The target is a molybdenum-pterin binding domain-containing protein from Campylobacterales.

Target sequence: MNKLEAKVLKIKSKESLNLVSFSFNSKTLSMISLDLNEEIKEQKKVLLSVKPTNITLAKNFEGFLSSSNRLLGKIANIEIGELLSSVTCDVDGTFIEAIITTNSLEQMNLALEEEIILLFKASDLAILEVLND

Starting antibody Fv, with the heavy and light chains each numbered sequentially: VH: DVQLQESGPSLVKPSQTLSLTCSVTGDFIDDHRDSWIRKFPGNRLEYMGYVMLFNDTAYNPSLKSRISITRDTSKNQYYLDLNSVTTEDTATYYCANSSYGYWGQGTLVTVSA VL: DIVLTQSPATLSVTPGNSVSLSCRASQSIYTALHWYQQKSHESPRLLIKYASYLQSGIPSRFRGRGRGTRFRLSINSVETEDFGMYFCQQLYQAPRTFGGGTKLEIK

All structures and outcomes here come from computational prediction, and real binding may differ.

The first step is heavy D56Q, in CDR-H2, where the aspartate only grazes target L83 and L84. The variant is predicted to bind better and becomes the reference. The glutamine hydrogen-bonds to the backbone of both leucines and rests against the second. Its extra length probably brings a hydrogen-bond donor within reach of the target's main chain.

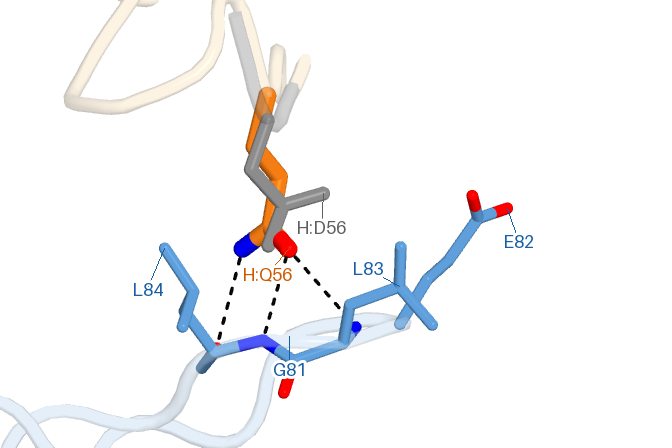
Heavy D56Q beside target G81 to L84, with the old side chain gray, the new one orange and target residues blue. Only one of the repeated predictions is pictured each time, with dashes for its possible hydrogen bonds; the text goes by what most predictions agree on, which may be fewer bonds.

Next comes heavy Y50H + light Y53F + light S56D. Heavy Y50 brushes target E79, light Y53 hydrogen-bonds to target D90 and lies against G93 and F95, and light S56 has no lasting contact. Predicted binding is far worse, and no reliable binding mode emerges. Phenylalanine lacks the hydroxyl suited to target D90, but the other changes could also be responsible.

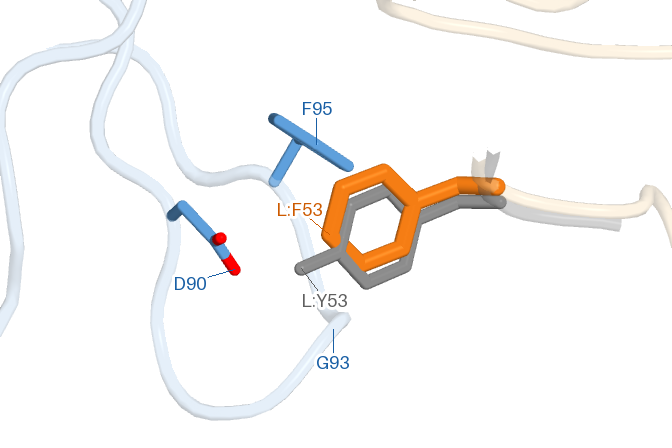
Light Y53F with target D90, G93 and F95.

Light L91T alters a CDR-L3 residue that hydrogen-bonds through its backbone to target N77. This variant is predicted to bind much worse, and its placement is uncertain. Threonine offers the same backbone groups, so the contacts do not explain the loss. Leucine may help hold the loop in shape.

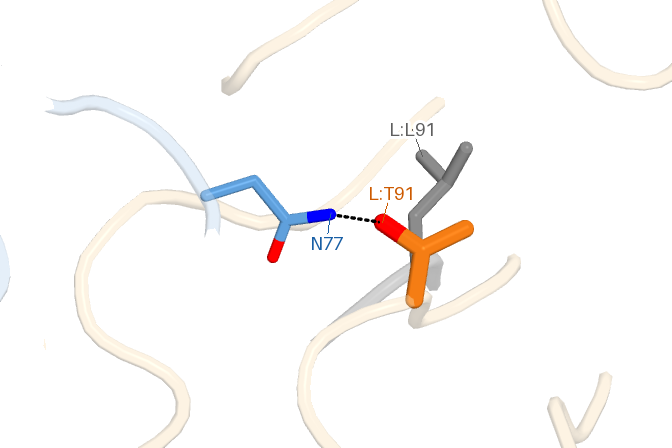
Light L91T with target N77.

The following step is heavy Y102Q + light K49W + light Y50M. Heavy Y102 skims target K3, framework residue light K49 makes no consistent contact, and light Y50 in CDR-L2 covers target A76, N77, T88 and F95. The model expects far worse binding and cannot settle on a complex. Losing the light Y50 ring is a plausible cause, though a bulky tryptophan arrives next door at the same time.

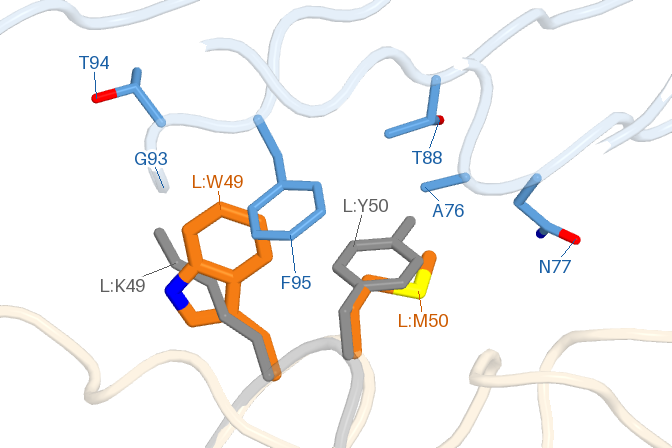
Light Y50M and K49W overlaid on the reference pose, near target A76, N77, T88 and F95.

Heavy F54G + heavy Q56M + light Y50M replaces that tyrosine again, along with a phenylalanine that grazes target L84 and the glutamine bonded to the target backbone. It too is predicted to bind far worse, without a dependable pose. Methionine cannot reproduce the glutamine's hydrogen bonds and two rings disappear, so no single change can be blamed.

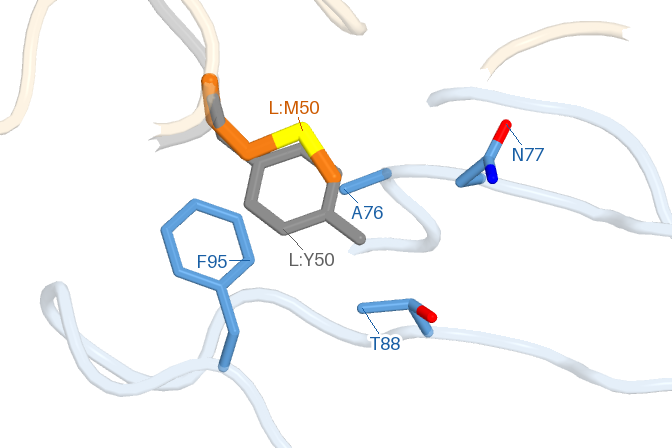
Light Y50M with target A76, N77, T88 and F95.

Heavy L53Q changes a CDR-H2 leucine that rests on target T53. The result is predicted to bind far better and takes over as the reference. Glutamine keeps that contact and also reaches target I99. Elsewhere, heavy D31 moves from target P52 to M1, forming a backbone hydrogen bond, and heavy D1 no longer sits near the like-charged target E129. A longer, more polar side chain may suit the threonine's surroundings, and these wider shifts may contribute.

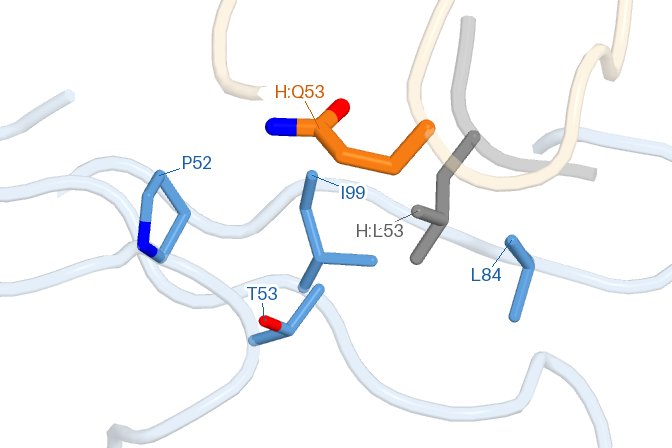
Heavy L53Q with target P52, T53, L84 and I99.

Light L91F + light Y92W + light R96K reworks CDR-L3, where the original residues respectively hydrogen-bond to target N77, lean on L112 and form a salt bridge with E79. Predicted binding is worse, so the reference stays. The tryptophan and lysine keep their partners, but the phenylalanine presses against target N77 without the backbone bond. Light Y50 also loses target N77, and heavy Q53 loses target I99. The larger rings may be nudging the interface out of position.

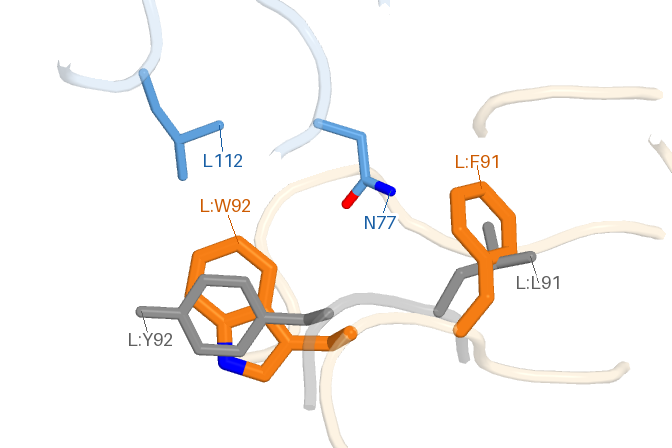
Light Y92W and L91F with target N77 and L112.

Light A32V enlarges a CDR-L1 residue that hardly reaches target N77. The model predicts better binding, and the change is carried forward. Valine now sits against the asparagine, probably filling a small gap without disturbing its neighbors.

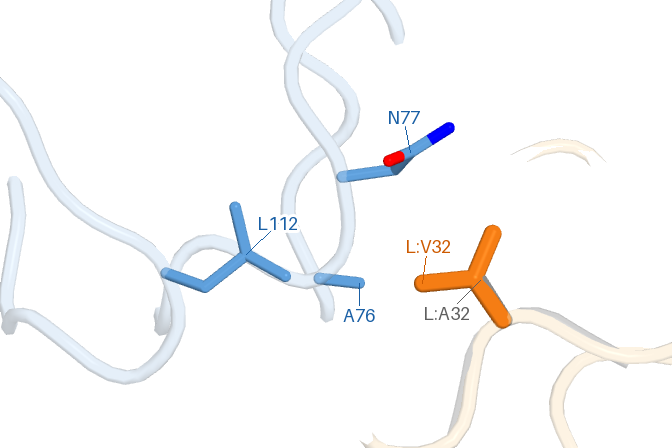
Light A32V with target A76, N77 and L112.

Light Y50R puts arginine in place of the ring spanning target A76, N77, T88 and F95. On its own, this change is predicted to bind much worse and leaves the pose unresolved. A flexible, charged side chain seems a poor match for this uncharged patch.

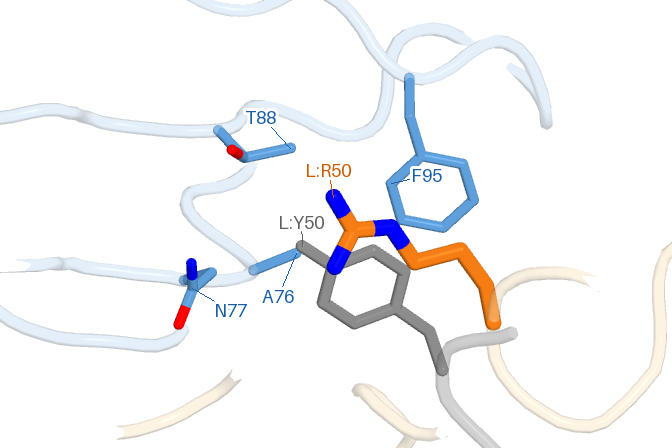
Light Y50R with target A76, N77, T88 and F95.

Light Y50I tries a branched hydrophobic residue against the same patch. Again the predicted binding is far worse. Isoleucine retains target A76 and F95 but misses N77 and T88, while light L91 loses its backbone bond and light Y30 loses target E113. A new hydrogen bond from heavy Y50 to target E79 does not compensate. Hydrophobicity alone appears insufficient without the tyrosine's reach and flat shape.

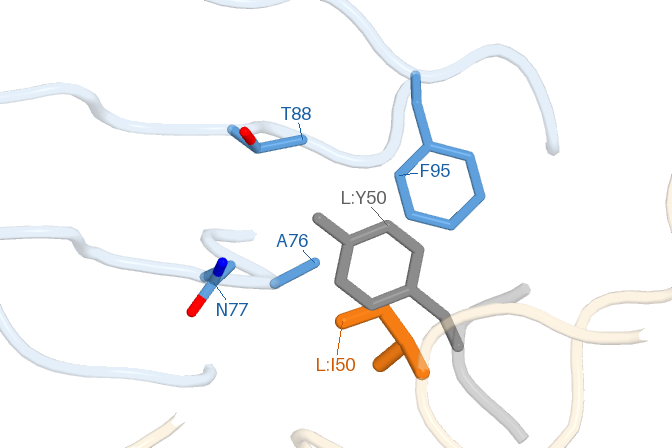
Light Y50I with target A76, N77, T88 and F95.

In CDR-H1, heavy D31L replaces an aspartate that touches target M1 and K51 and shares a backbone hydrogen bond with M1. The variant is predicted to bind worse. Leucine preserves these contacts, so they do not account for the decline. One possibility is that a negative charge is useful near the target lysine.

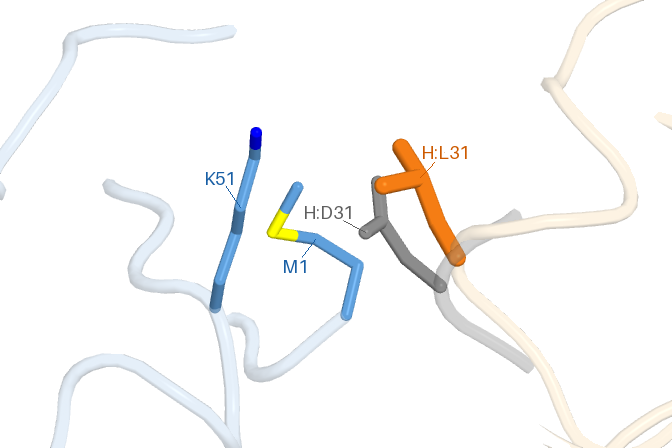
Heavy D31L with target M1 and K51.

Light Y50N places a small amide where tyrosine meets target A76, N77, T88 and F95. It is predicted to bind far worse, with no trustworthy pose. Polarity evidently cannot stand in for the ring either, which points to the value of a broad aromatic surface.

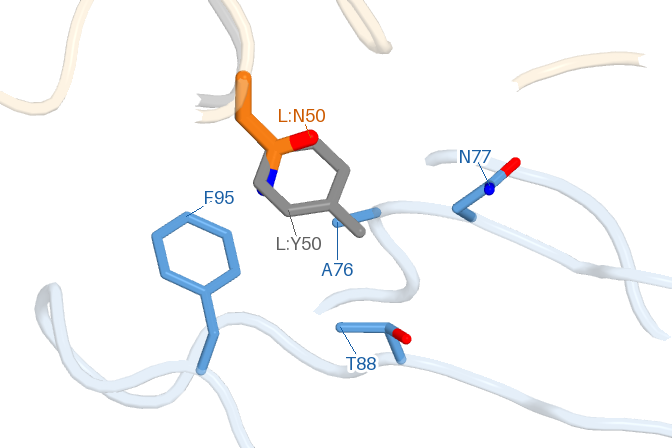
Light Y50N overlaid on the reference pose, with target A76, N77, T88 and F95.

Light Y30E + light V32Y + light Y53H changes the residues that meet, in turn, target L112 and E113, target N77, and target D90, G93 and F95. Much worse binding is predicted, and the arrangement of the complex is uncertain. The glutamate could repel target E113, the tyrosine could crowd N77, and the histidine might fall short of D90, but these effects cannot be separated.

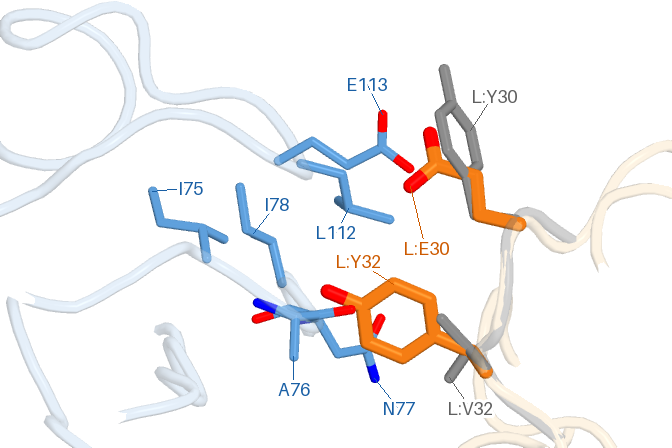
Light V32Y and Y30E overlaid on the reference pose, near target N77, L112 and E113.

Light Y30M alters only the CDR-L1 tyrosine lying against target L112 and E113. This design is predicted to bind worse. Methionine touches the same residues, leaving the reason unclear, although a rigid ring may cover them more effectively.

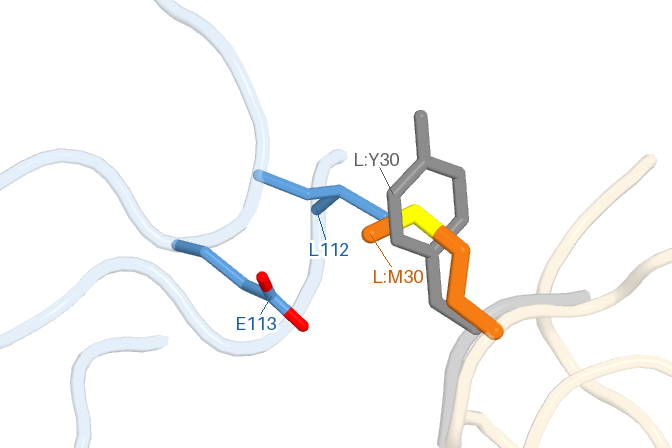
Light Y30M with target L112 and E113.

Light V32H replaces the valine nestled against target N77. The prediction is for far worse binding, with no well-defined complex. Since valine improves on alanine while histidine does poorly, the space probably suits a compact nonpolar group and not a polar ring.

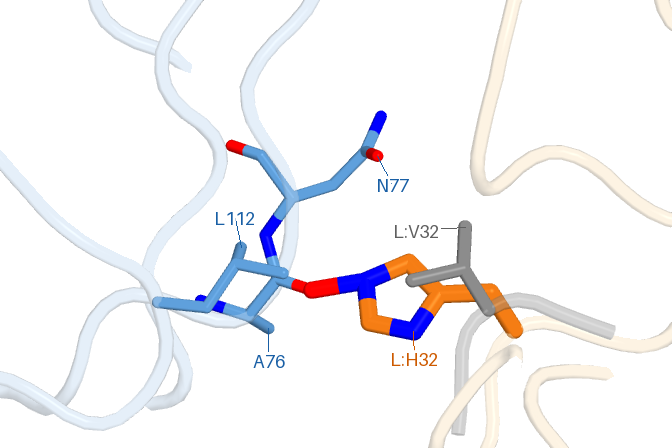
Light V32H with target A76, N77 and L112.

Heavy D27Y + heavy H32E + light R96K involves an aspartate paired with target K3, a histidine resting on target M1 and an arginine paired with target E79. The combination is predicted to bind better and becomes the reference. Heavy E32 hydrogen-bonds to the backbone of target M1, and light K96 keeps the salt bridge. Heavy Y27 has no stable contact, and heavy R33 loses its hydrogen bond to target S86. The new bond at the target's N-terminus may outweigh these losses, but no change here is tested alone.

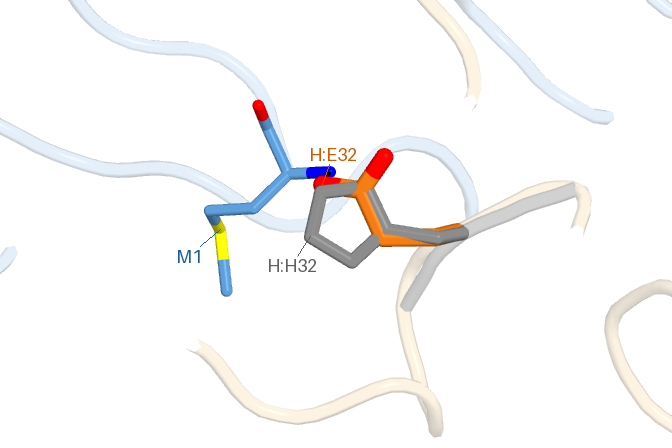
Heavy H32E with target M1.

The best design overall carries heavy D27Y + H32E + L53Q + D56Q and light A32V + R96K. It has a confidently modelled interface and is predicted to bind far better than the start.

Its sequence is: VH: DVQLQESGPSLVKPSQTLSLTCSVTGYFIDDERDSWIRKFPGNRLEYMGYVMQFNQTAYNPSLKSRISITRDTSKNQYYLDLNSVTTEDTATYYCANSSYGYWGQGTLVTVSA VL: DIVLTQSPATLSVTPGNSVSLSCRASQSIYTVLHWYQQKSHESPRLLIKYASYLQSGIPSRFRGRGRGTRFRLSINSVETEDFGMYFCQQLYQAPKTFGGGTKLEIK

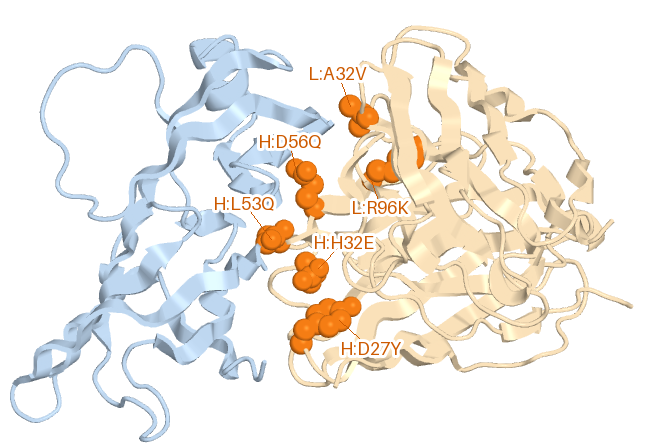
The final complex, with the target pale blue, the binder pale orange and side chains that differ from the start as orange spheres.

On the light chain, the predictions favor tyrosine at 50, spread across target A76, N77, T88 and F95. Around target N77 they also favor a compact valine at light 32 and leucine at light 91, whose backbone supplies a hydrogen bond. Tyrosine is preferred to methionine at light 30, by target L112 and E113. Light Y53 bonds to target D90, though its contribution is never isolated.

On the heavy chain, they favor glutamine at 53, by target T53, and at 56, where it can bond to the backbone of target L83 and L84. Heavy M52 and F54 cover target L84, while acidic heavy D31 and E32 meet the target's N-terminus. The best design also answers the target's glutamates with positive charges: heavy R33 for E79 and E97, light K96 for E79, and light R67 for E113.

The predictions argue against non-aromatic replacements at light 50, rings at light 32, threonine at light 91 and leucine at heavy 31. They also caution that a side chain can keep all its contacts and still be a worse choice.